The target is a helicase ATP-binding domain-containing protein from Pseudomonadota.

Target sequence: MNRLPIDDVLPALRQALAEHHEAVLEAPPGAGKTTRVPLALLGEPWLAGQSILMLEPRRLAARAAAERLASELGESVGETVGYRIRLDSKVGPQTRIEVVTEGILARRLQDDPALDGVGLVIFDEFHDLLIAHKSSFYCQKITAHPAQPLG

Starting nanobody (both chains are numbered sequentially): QVQLQESGGGLVQAGGSLRLSCAASGQTSSIAFVGWFRQAPGKEREFVALINWSSRSTYYADSVQGRFTISRDNAETTVYLQMNSLKPEDTAVYYCAAETRRGGRIIIRYDYWGQGTQVTVSS

Every structure and effect described here is a computed prediction, unverified by experiment.

## Mutant 1: F33Y + L50V

The binder's F33 (CDR1) rests on target A12, Q15 and A16, and its L50 (CDR2) on target P11, A12 and Q15. What does F33Y + L50V do?

Prediction: The mutant is expected to be a much weaker binder than the starting design. It has no reliable modelled pose, so the contacts cannot explain why.

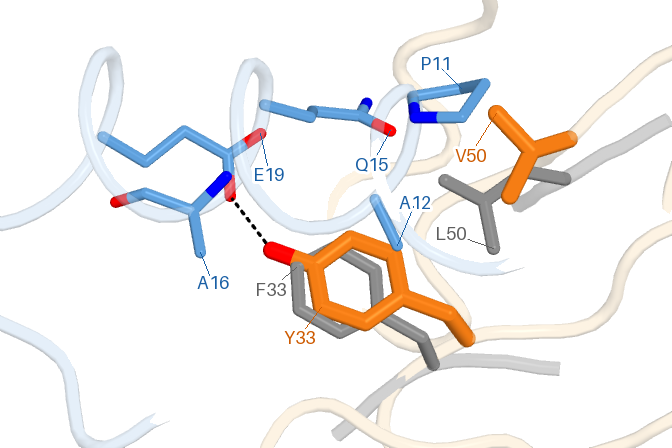
F33Y + L50V near target P11, A12, Q15, A16 and E19, with old side chains gray, new ones orange and target residues blue. These views use one predicted model apiece and draw its polar contacts as dashes; the text follows the consensus of the predictions, so the two can differ.

## Mutant 2: E99I

E99, in the binder's CDR3, only grazes target V9 and A12. How does E99I fare?

Prediction: A stronger binder is expected, and it becomes the current lead. I99 merely brushes target A12, while binder I108 gains packing on target A23 and V24, and binder I106 leaves target A16. Removing a charge beside nonpolar residues probably helps.

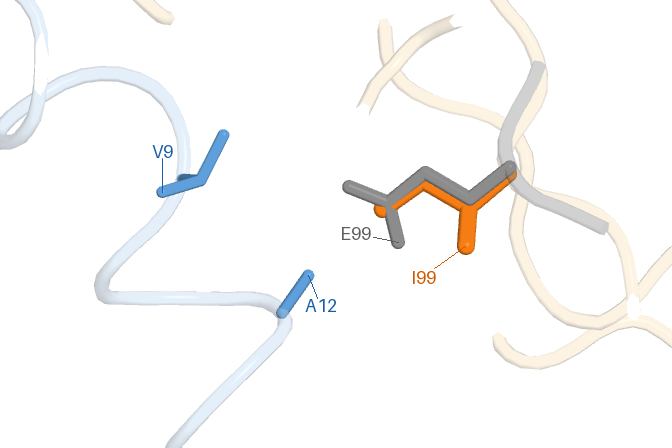
E99I beside target V9 and A12.

## Mutant 3: Y59G + Y110K

Binder Y59 (CDR2) lies against target P11, and binder Y110 (CDR3) against target V9. What follows from Y59G + Y110K?

Prediction: This should be a much weaker binder than the current lead. K110 keeps V9 and forms a salt bridge with target D8, but G59 makes no lasting contact, and binder L50 and I108 lose some packing. The new charge pair apparently cannot make up for removing both rings.

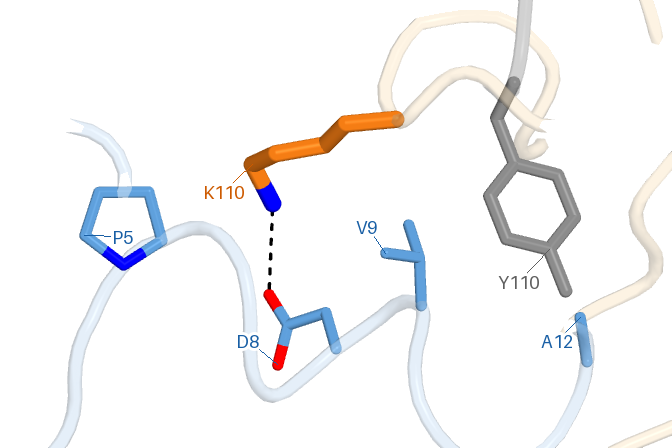
Y110K with target P5, D8, V9 and A12.

## Mutant 4: S29F + S54D

Neither S29 (CDR1) nor S54 (CDR2) of the binder steadily touches the target. Does S29F + S54D matter?

Prediction: The pair is expected to make a stronger binder and joins E99I in the current lead. Neither new residue makes steady contact, though binder N52 gains a hydrogen bond to target H20. The effect may be indirect, through loop shape, and neither substitution can be credited alone.

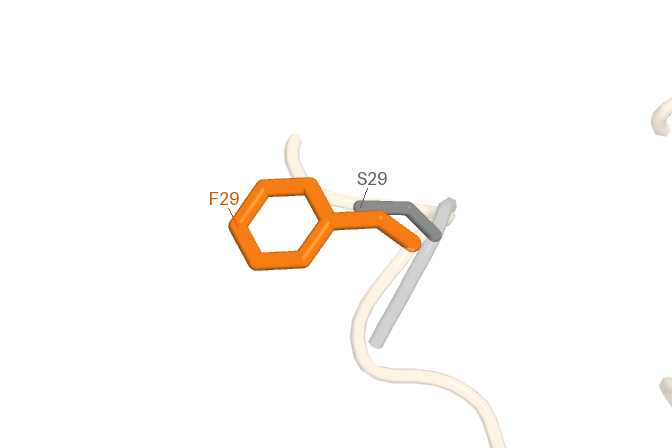
S29F, with no target residue near enough to draw.

## Mutant 5: Y110W

Binder Y110 sits on target V9. What does the larger ring of Y110W bring?

Prediction: Expect a binder about as strong as the current lead, which stays. W110 keeps V9 and hydrogen-bonds to the backbone of target D8, while binder I108 loses target A12. Gain and loss may cancel.

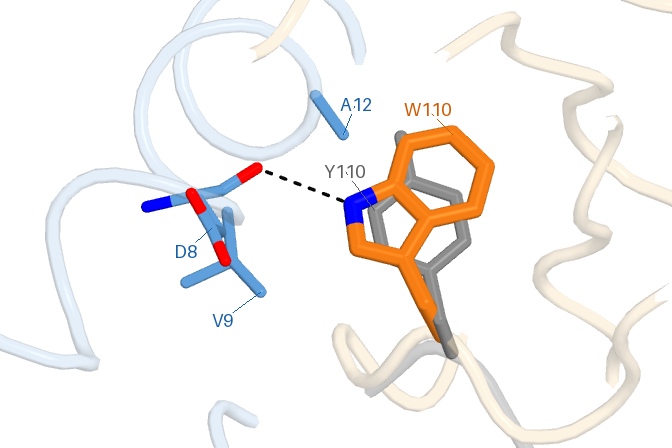
Y110W beside target D8, V9 and A12.

## Mutant 6: I108M + R109K

In CDR3, binder I108 nestles among target V9, A12, L13, A23, V24 and L25, its backbone hydrogen-bonded to V24. Binder R109 forms a salt bridge with target E26. Is I108M + R109K tolerated?

Prediction: It is expected to be a weaker binder. M108 keeps the backbone bond but trades target V9 for A16, and K109 loses the salt bridge. The bond from binder N52 to target H20 also goes. Poorer fit, lost charge pairing or both could be responsible.

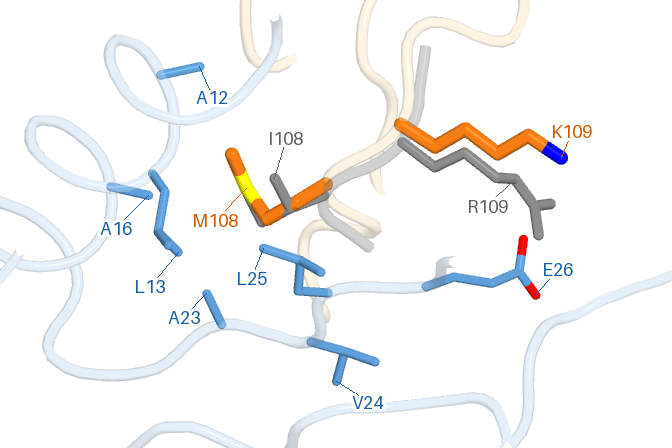
I108M + R109K among target A12, L13, A16 and A23 to E26.

## Mutant 7: R105K + I108T

Binder R105 (CDR3) leans on target V24, and binder I108 fills the nonpolar patch around target L13. What happens with R105K + I108T?

Prediction: A weaker binder is the expected result. K105 scarcely reaches V24. T108 adds a hydrogen bond to the V24 backbone but packs only against L13. Threonine is probably too small and polar here, although R105K may contribute.

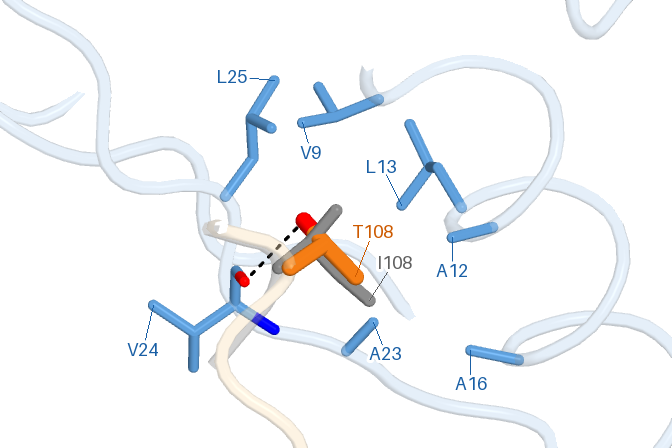
I108T among target V9, A12, L13, A16 and A23 to L25.

## Mutant 8: G103N + D111A

Binder G103 and D111, both in CDR3, have no lasting target contacts. What does G103N + D111A change?

Prediction: This mutant is expected to be a stronger binder and takes over as the current lead. Neither new side chain makes steady contact, but binder I108 gains a backbone hydrogen bond with target E26 while losing target A12. CDR3 may settle better along the target strand, through either substitution or both.

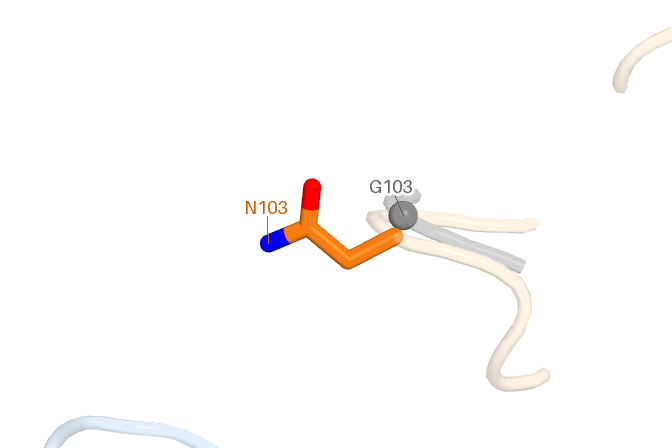
G103N, with no target residue within drawing range.

## Mutant 9: I106R

Binder I106 (CDR3) presses against target H20 and shares a backbone hydrogen bond with target V24. How does I106R compare?

Prediction: The model points to a weaker binder. R106 keeps both interactions and adds a hydrogen bond to H20, so the contacts do not explain the decline. Partly burying a flexible, charged side chain may cost more than the bond returns.

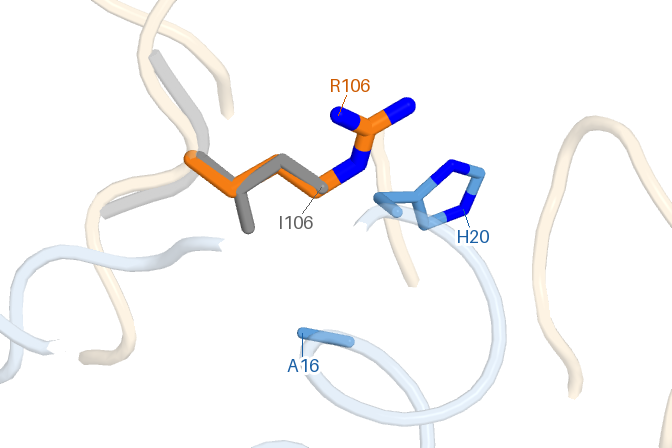
I106R beside target A16 and H20.

## Mutant 10: F33Y + R101D

Binder F33 covers target Q15 and A16, while binder R101 (CDR3) just brushes target H20. What comes of F33Y + R101D?

Prediction: We expect a weaker binder. Y33 hydrogen-bonds to target E19 and the A16 backbone, but binder N52 and S55 lose their bonds to target H20 and E19, respectively. D101 has no steady contact. The hydroxyl may displace existing partners, or the charge reversal may be the cost.

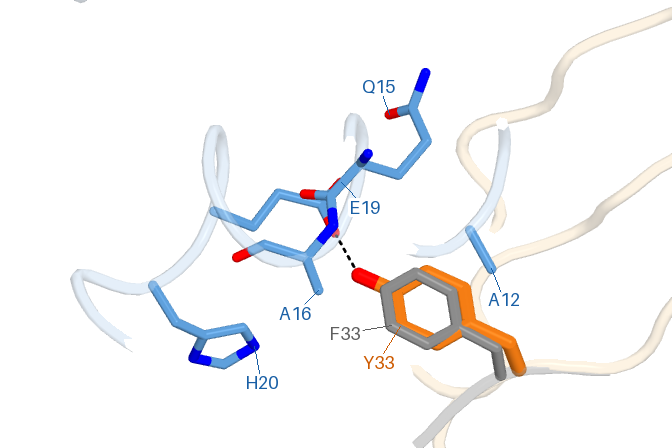
F33Y with target A12, Q15, A16, E19 and H20.

## Mutant 11: N52E + R105L

Binder N52 (CDR2) hydrogen-bonds to target E19 and H20, and binder R105 rests on target V24. Where does N52E + R105L land?

Prediction: It is expected to be a comparable binder, leaving the current lead in place. E52 keeps the H20 bond but brings negative charge close to E19, and L105 packs against target E22 instead of V24. Both changes may be mild, or they may offset each other.

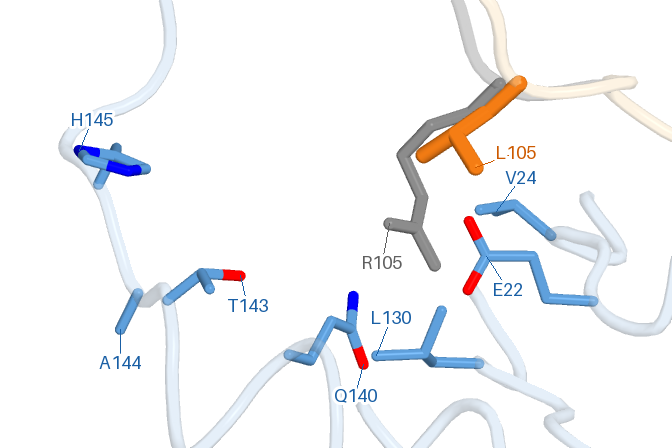
R105L near target E22, V24, L130, Q140 and T143 to H145.

## Mutant 12: L50F + I99T

Binder L50 contacts target P11, A12 and Q15, and binder I99 lightly touches A12. What is the effect of L50F + I99T?

Prediction: This pair should give a weaker binder. F50 keeps the same partners, but binder F47 loses target P11, and T99 makes no steady contact. The ring may crowd its neighbour, or threonine may give up the nonpolar benefit of isoleucine.

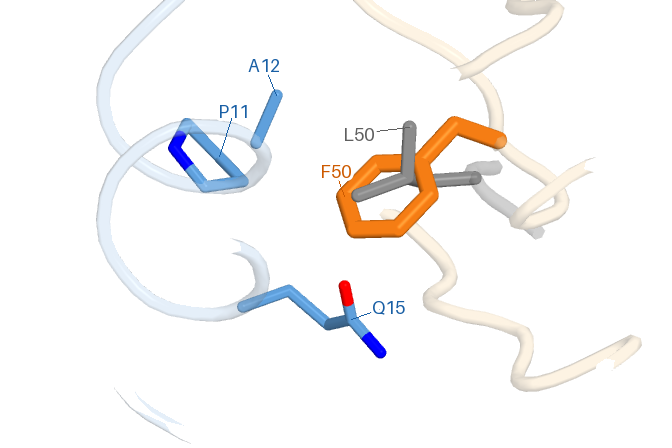
L50F against target P11, A12 and Q15.

## Mutant 13: S57D + I107L

Binder S57 (CDR2) hydrogen-bonds to target E19, and binder I107 (CDR3) lies across target V24 and E26. How does S57D + I107L perform?

Prediction: A much weaker binder is expected. L107 keeps its partners, but D57 replaces the hydrogen bond with a like charge beside E19. Binder L50, N52 and R105 also lose contacts. Repulsion is a plausible cause, though leucine's different shape may matter too.

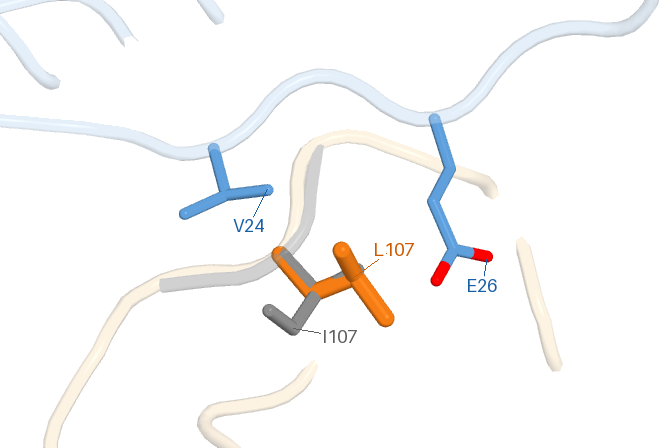
I107L over target V24 and E26.

## Mutant 14: F33K + I107V

Binder F33 meets target Q15 and A16, and binder I107 meets target V24 and E26. What does F33K + I107V yield?

Prediction: The mutant is expected to be a weaker binder. K33 forms a salt bridge with target E19 and a hydrogen bond to Q15. However, V107 loses V24, and binder N52 and I106 both lose target H20. These losses seem to outweigh the polar gains.

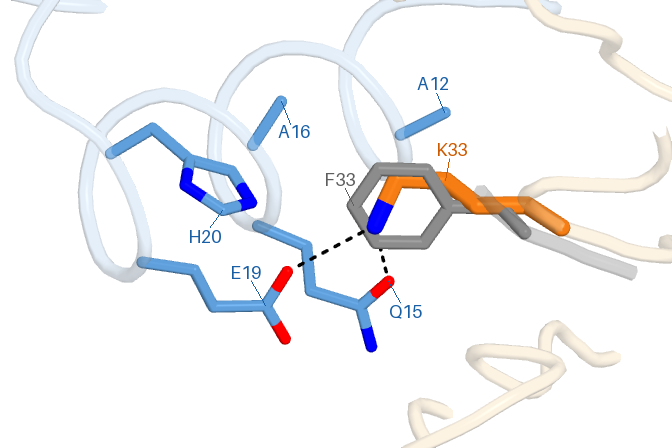
F33K near target A12, Q15, A16, E19 and H20.

## Mutant 15: Y59N

The ring of binder Y59 rests on target P11. What does Y59N do?

Prediction: Expect neither a stronger nor a weaker binder, so the current lead stays. N59 only skims target P11 and Q15, suggesting the ring is dispensable. That hints at Y110K as the costlier part of mutant 3, though glycine may bring its own penalty.

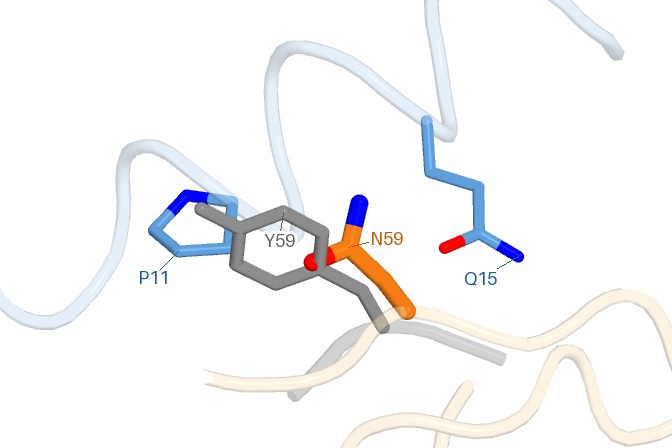
Y59N beside target P11 and Q15.

## Mutant 16: Y110L

Binder Y110 packs against target V9. Can Y110L do the same job?

Prediction: It is expected to be a much weaker binder, and no dependable pose emerges. Since tryptophan was tolerated, this position probably needs a broad aromatic ring rather than just a nonpolar side chain.

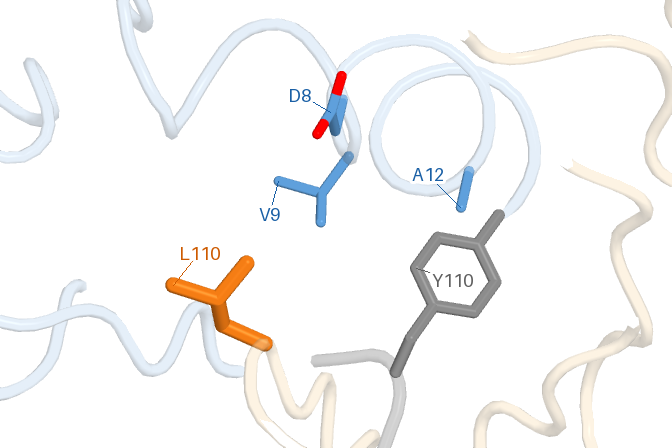
Y110L laid onto the earlier design's pose, near target D8, V9 and A12.

## What the target wants

The best design is mutant 8, carrying S29F + S54D + E99I + G103N + D111A. It is expected to be a much stronger binder than the starting nanobody.

Final sequence: QVQLQESGGGLVQAGGSLRLSCAASGQTFSIAFVGWFRQAPGKEREFVALINWDSRSTYYADSVQGRFTISRDNAETTVYLQMNSLKPEDTAVYYCAAITRRNGRIIIRYAYWGQGTQVTVSS

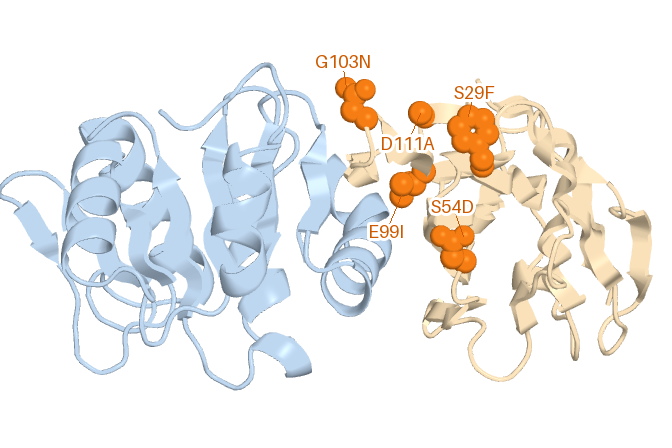
The final complex, with the target pale blue, the binder pale orange and side chains changed from the start as orange spheres.

The predictions favor a CDR3 whose backbone pairs with target V24 and E26. They favor isoleucine at binder 106 to 108, with I108 filling the patch formed by target V9, L13 and A23 to L25. Binder 110 prefers an aromatic ring over target V9, and binder 99 prefers isoleucine to glutamate.

Binder F33, F47 and L50 provide nonpolar cover for the target helix from P11 to A16, while small neutral groups at binder 52, 55 and 57 hydrogen-bond to target E19. Salt bridges link binder E44, R45 and R102 to target R3, D8 and E26, respectively. Binder 59 is more forgiving.

The predictions argue against trading packing for extra polar contacts, removing the ring at binder 110 and, less certainly, placing an acid at binder 57. Every predicted gain came from positions with little or no direct contact, so they favor keeping the core and varying its surroundings.